The target is a bacterial AraC-type helix-turn-helix domain-containing protein.

Target sequence: MSASSFHKHFRAVTSLSPLQFQKQLRLIEARRLMLAAGNTASSAAFAVGYESVPQFTREYRRMFGLPPARDMEAAKEKVRAAA

Starting minibinder: MSESDDEIVPIKFELKDKSGESVKVTVRAKRSKLKDPDVAIKLESFIEMLERRLSETDDPEKKKALKAFLRSPRNQEQFRKFINDDDIEIEVED

Co-folded model of the target and the binder:
Amino acid sequence: MSASSFHKHFRAVTSLSPLQFQKQLRLIEARRLMLAAGNTASSAAFAVGYESVPQFTREYRRMFGLPPARDMEAAKEKVRAAA
Amino acid sequence: MSESDDEIVPIKFELKDKSGESVKVTVRAKRSKLKDPDVAIKLESFIEMLERRLSETDDPEKKKALKAFLRSPRNQEQFRKFINDDDIEIEVED
Repeated sequence: MSASSFHKHFRAVTSLSPLQFQKQLRLIEARRLMLAAGNTASSAAFAVGYESVPQFTREYRRMFGLPPARDMEAAKEKVRAAA
Repeated sequence: MSESDDEIVPIKFELKDKSGESVKVTVRAKRSKLKDPDVAIKLESFIEMLERRLSETDDPEKKKALKAFLRSPRNQEQFRKFINDDDIEIEVED
């Protein structure tokens, strides 16, 4: 395996590294705090270790497809539509 | 429902890639844990994340990497700690 081929395979694997997974779990916990505990997006971001609400918002949107406020609105619409 | 609450039950998910091909994921957990609303939110969010990442690709190498990620004992152990459930297991079909 050439050095270039190794680095290509290594990058593909590390995009799913334990550090990347830890960030995904923090975003899931932030979502739980907003859905179950009533946290604001700001307080959820800080609770899970973000120091920047704009950074939290970007990463949340990449993971869930919507920024936090829109995701909470969508969750409320689901409850209303099911009723 | 005391007796059935300790039972390990499978939950099967069929996740579609960009081309509509399926990746089948089975989560095995205690019935009592699946009734916990906090666990339900965490598990549903995890599955949604997988669906979103899978829907962005039909690249066999990225799908292979996602399956390896899910099969990783280290990642499964990290997920067990996150859910606070030592018995939860994730299985991916080839």

Every structure and binding outcome described here is a computer prediction, not a measurement.

The first mutant is K62F. In the starting design, K62 sits in the binder's third helix with no steady target contact. This variant is predicted to be better able to bind the target. F62 packs against target A12 and L16, and binder D59 gains a hydrogen bond to target H9. An aromatic ring probably suits this nonpolar patch better than a charged lysine does. The mutant becomes the template, the best design so far, on which further mutations are made.

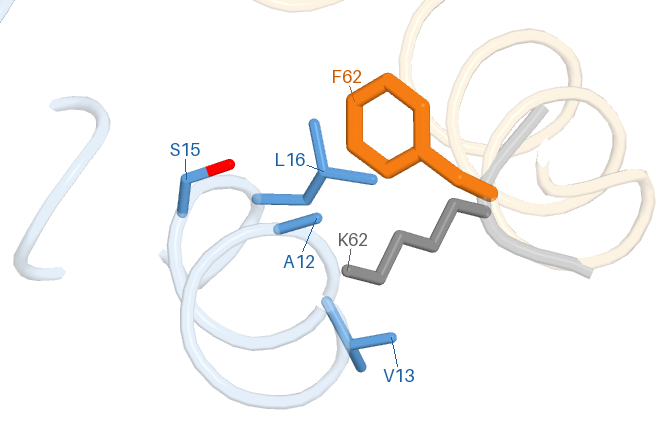
K62F near target A12, V13, S15 and L16, with the old binder laid onto the new pose (old side chain gray, new one orange, target residues blue). The close-ups each come from a single predicted structure, whose polar contacts are dashed; only those that persist from model to model count as bonds in the text.

F46M/E48S changes the binder's second helix, where F46 rests on target F21 and I28, and E48 forms a salt bridge with target R31. The variant is modelled as a worse binder than the template. M46 keeps the same partners, but S48 has none. Losing the salt bridge or trading a rigid ring for a flexible chain could each be responsible. Neither mutation is kept.

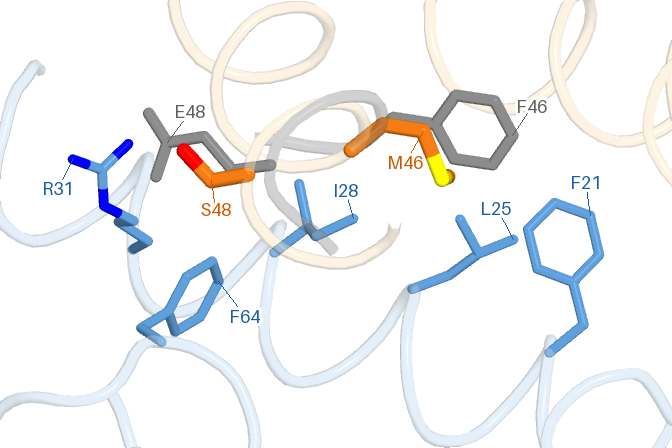
F46M/E48S with target F21, L25, I28, R31 and F64.

S45H/R53E alters the same helix. Binder S45 fits against target I28 and F64 and hydrogen-bonds to R31, while binder R53 lies against target S15 and hydrogen-bonds to it. The predicted effect is much weaker binding. No reliable bound arrangement emerges, so new contacts cannot be read. Histidine may be too bulky for the serine's place, or the charge reversal at 53 may be unfavorable. The template stays.

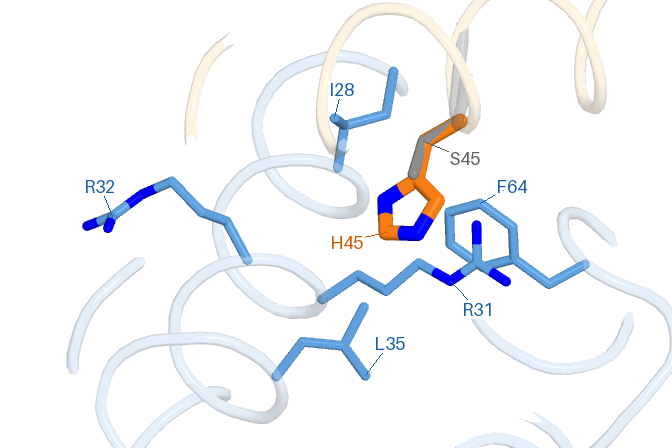
S45H laid onto the earlier design's pose, near target I28, R31, R32, L35 and F64.

In D38E/F69V, the residues replaced are binder D38, salt-bridged to target R32, and F69, which packs from the third helix onto target L16 and F21. Predicted affinity falls sharply, and the pair is dropped. Both new residues keep the old partners, though binder Q78 loses touch with target L25. Valine may fill the hydrophobic space poorly, but the longer acid at 38 could also contribute.

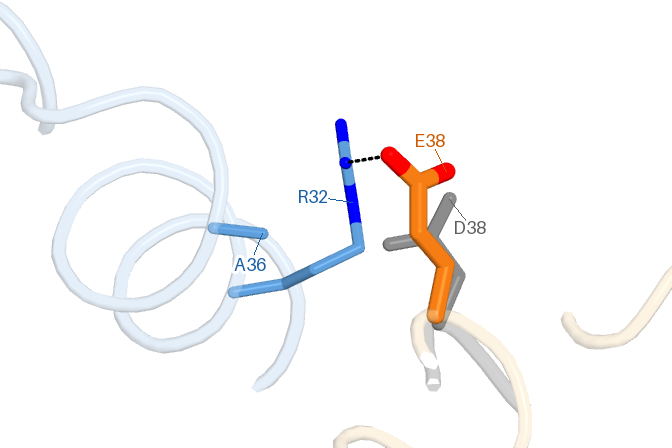
D38E with target R32 and A36.

E56F/L66M replaces two marginal binder residues: E56 only grazes target K8, and L66 only grazes target L16. The modelled grip on the target neither tightens nor loosens appreciably. F56 now packs on K8, while M66 remains peripheral. The added contact apparently offers little at this edge of the interface, and the template is retained.

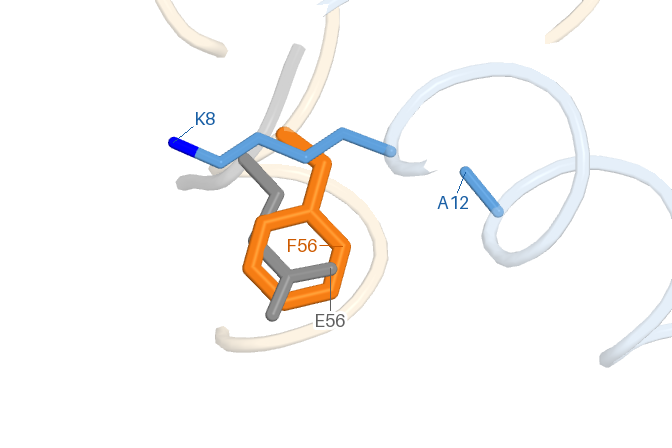
E56F with target K8 and A12.

E44I changes a residue of the binder's second helix that has no lasting contact with the target. The takeaway is that predicted binding holds about steady. I44 finds no partner either, so its hydrophobic surface presumably has nothing to bury against. It is not adopted.

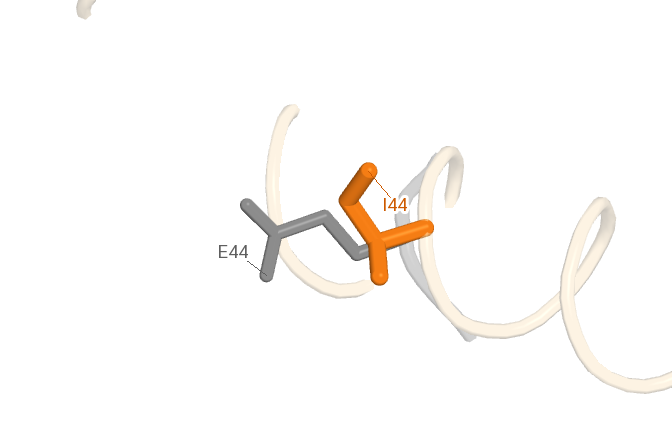
E44I, with no target residue close enough to be drawn.

F46W/R53Y replaces binder F46, which touches target F21 and I28, and R53, the partner of target S15. This variant is expected to be less able to bind. W46 keeps I28 but loses F21, and binder F82 loses target E29. Y53 packs on target S15 and Q24, with its hydrogen bond now going to Q24. The larger tryptophan may disturb the central packing, though the lost bond to S15 could matter too. The template stands.

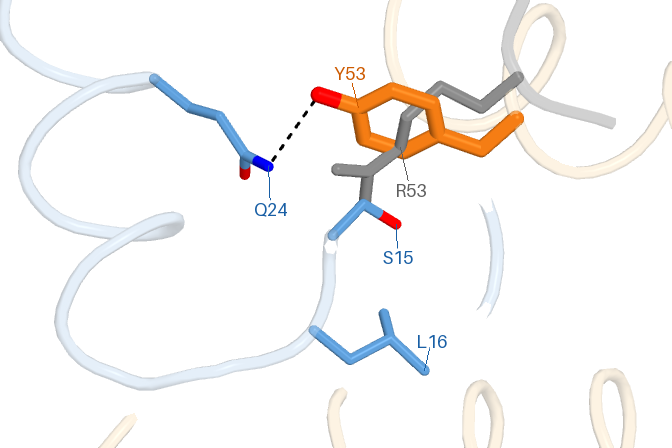
R53Y with target S15, L16 and Q24.

E56K reverses the charge of the binder glutamate that brushes target K8. The variant is computed to be about as good a binder as the template. K56 makes no steady target contact. With glutamate, phenylalanine and lysine all faring similarly, this position seems to matter little, and E56 stays.

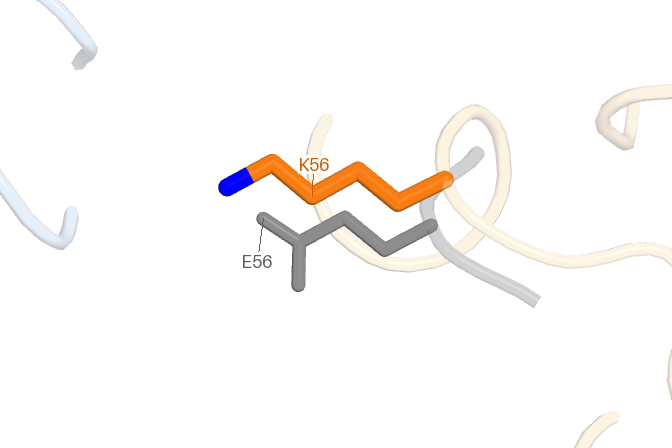
E56K, with no target residue near enough to be drawn.

E48Y/F69M replaces binder E48, salt-bridged to target R31, and F69, which covers target L16 and F21. The expected effect is binding that is neither stronger nor weaker. Y48 packs on target R31 and F64 and hydrogen-bonds to the F64 backbone, while binder E44 takes over the salt bridge to R31. M69 keeps both of the phenylalanine's partners. These replacements plausibly compensate for what is removed, although a gain at one site could hide a loss at the other. The template is unchanged.

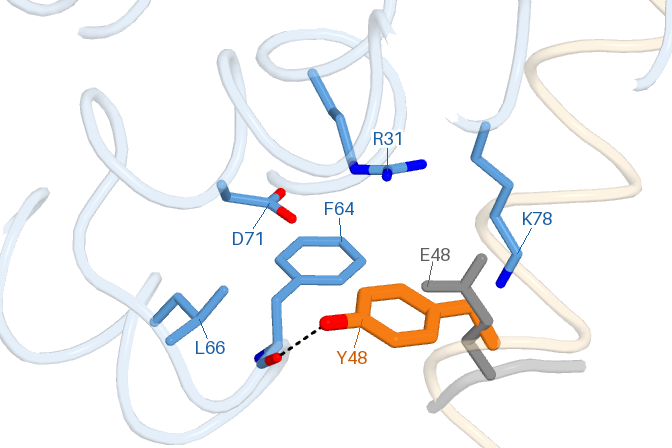
E48Y with target R31, F64, L66, D71 and K78.

R52G/R53F removes neighboring binder arginines: R52 lies against target F64, and R53 bonds to target S15. Predicted affinity is greatly reduced. G52 has no steady contact, and F53 packs on target S15 and L16 without the hydrogen bond. Glycine also tends to destabilize helices, so lost packing, a lost bond and a looser second helix are all possible causes. The mutant is set aside.

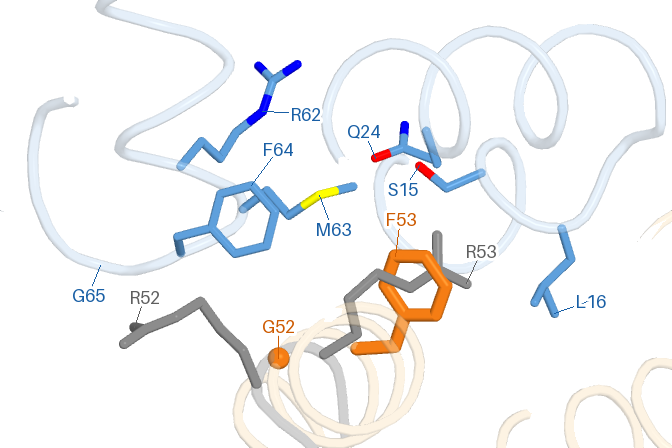
R52G/R53F with target S15, L16, Q24, R62, M63, F64 and G65.

F62Y adds a hydroxyl to the binder ring that sits on target A12 and L16. The computed grip stays about the same. Y62 only skims L16 and no longer packs on A12, so the contacts do not explain the tie. The advantage over the original lysine may depend more on having an aromatic residue here than on its exact packing. F62 is kept.

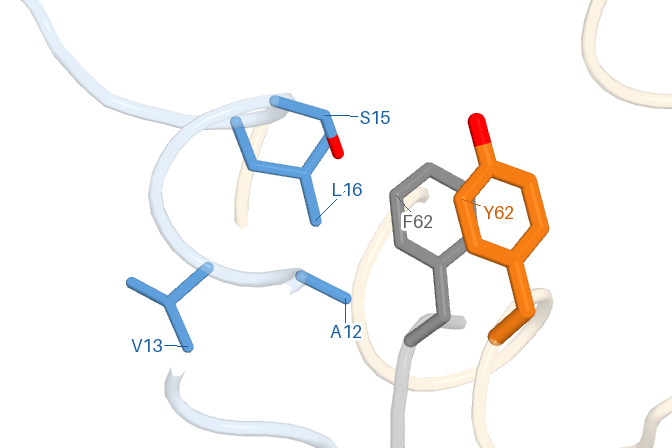
F62Y with target A12, V13, S15 and L16.

F82L changes the binder's fourth helix, where F82 spans target L25, I28 and E29. The takeaway here is that predicted binding deteriorates. L82 keeps L25 and I28 but no longer reaches E29, and binder Q78 loses target L25. Leucine is hydrophobic too, so the broader reach of the ring probably makes the difference. The template keeps F82.

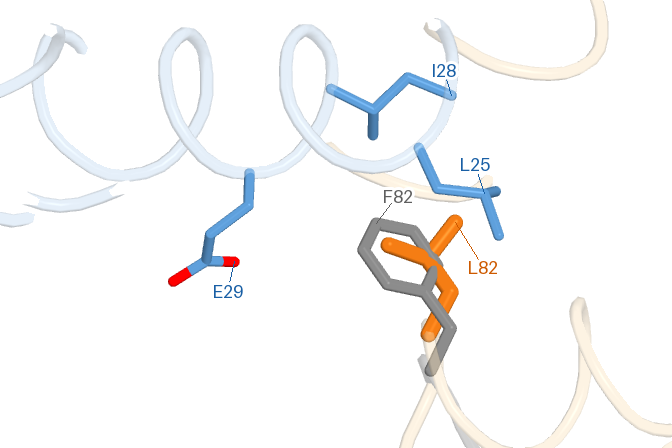
F82L with target L25, I28 and E29.

F69I mutates the binder phenylalanine on target L16 and F21, this time alone. The variant is predicted to be less able to bind and is not carried forward. I69 touches the same residues, while binder Q78 loses target L25, a contact also lost in the tolerated methionine mutant. Shape is a likelier explanation: isoleucine and valine branch near the backbone and may fit this helical site less well than phenylalanine or methionine.

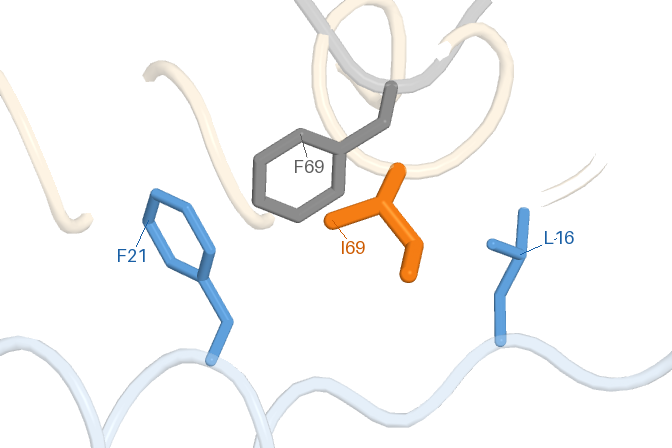
F69I with target L16 and F21.

R52E/F82T replaces binder R52, on target F64, and F82, on target L25, I28 and E29. The variant is modelled as a far worse binder than the template, with no dependable bound structure. Since even leucine falls short at 82, a small polar threonine is a plausible cause, but the charge reversal at 52 may add to it. Both mutations are discarded.

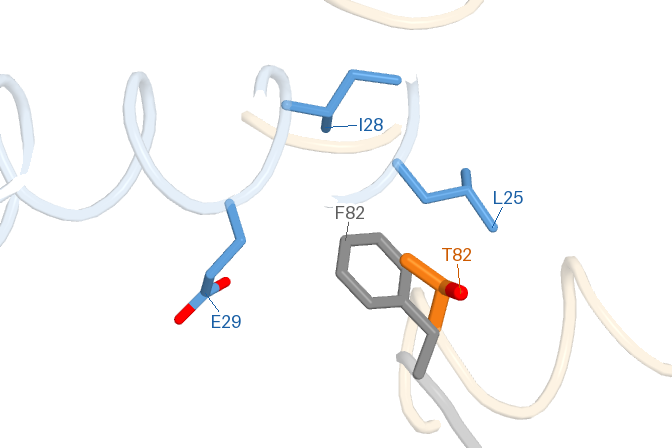
F82T with target L25, I28 and E29.

A40K/R53K changes binder A40, which has no steady target contact, and R53, which packs on and hydrogen-bonds to target S15. The predicted effect is stronger binding. K40 makes no steady contact either, and K53 keeps the hydrogen bond but not the packing. These contacts do not explain the gain, and neither mutation can be credited alone. Unlike the other replacements at 53, lysine preserves the positive charge, which may help. This mutant becomes the template.

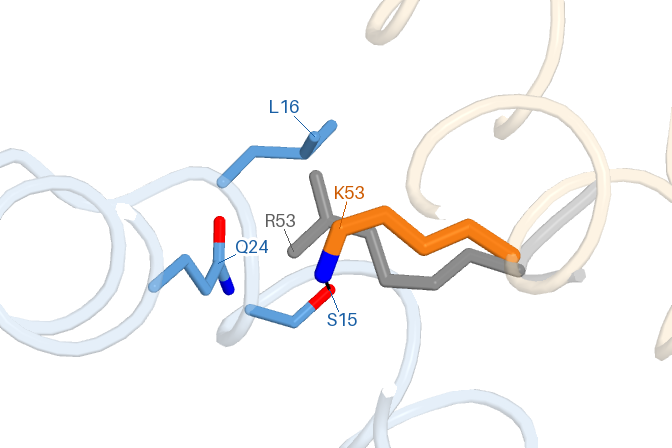
R53K with target S15, L16 and Q24.

E44I/R52Y replaces binder E44, which has no steady partner, and R52, which rests on target F64. Predicted affinity is reduced relative to the new template. I44 again stays clear of the target, while Y52 packs on target F64 and G65. Because E44I alone is about neutral on the earlier template, R52Y is the likelier cause, perhaps through loss of the arginine's charge or flexibility. The template is retained.

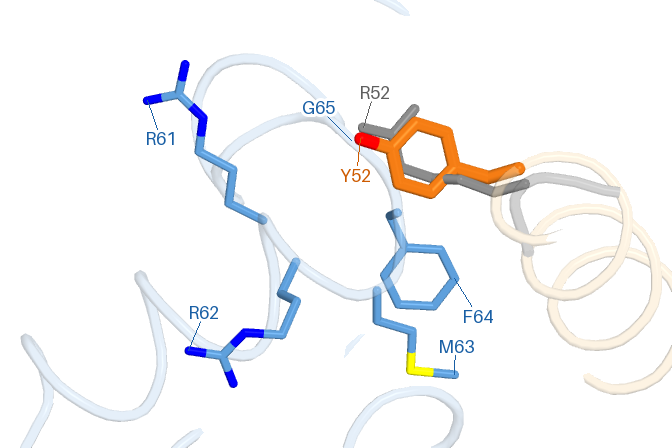
R52Y with target R61, R62, M63, F64 and G65.

The best design overall carries A40K/R53K/K62F. It has a confidently modelled interface and is predicted to bind far better than the starting design.

Final sequence: MSESDDEIVPIKFELKDKSGESVKVTVRAKRSKLKDPDVKIKLESFIEMLERKLSETDDPEFKKALKAFLRSPRNQEQFRKFINDDDIEIEVED

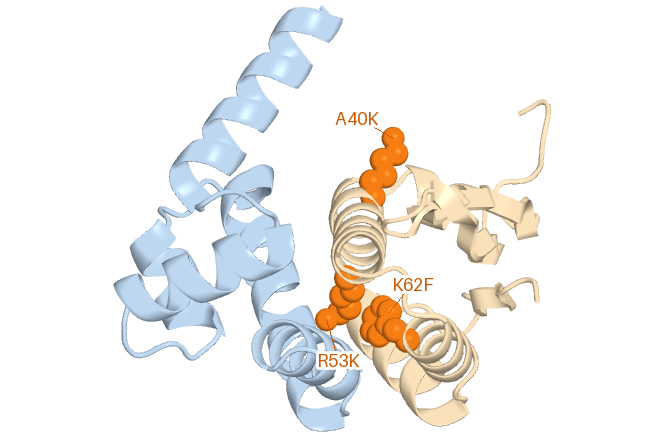
The whole final complex, with the target pale blue, the binder pale orange and side chains that differ from the start as orange spheres.

The predictions favor a binder that covers the target's hydrophobic surface with large, well-fitted side chains. That means an aromatic residue at binder position 62, near target A12, V13 and L16, and phenylalanine at 69, on target L16 and F21, with methionine a possible alternative. Phenylalanine is also favored at 82, across target L25, I28 and E29, and, on the evidence of paired mutations only, at 46, against target F21.

Around this core, the favored design pairs binder D38, K42 and E48 with target R32, E29 and R31, respectively. It keeps a small serine at 45, arginine at 52 against target F64, and lysine at 53 bonded to target S15, accompanied by K40 away from the target. Binder positions 44, 56 and 66 offer little with the residues tried. The predictions argue against branching near the backbone at 69 and smaller residues at 82, and more tentatively against bulk at 45 or loss of positive charge at 52 and 53. An added contact is not enough by itself to improve predicted binding.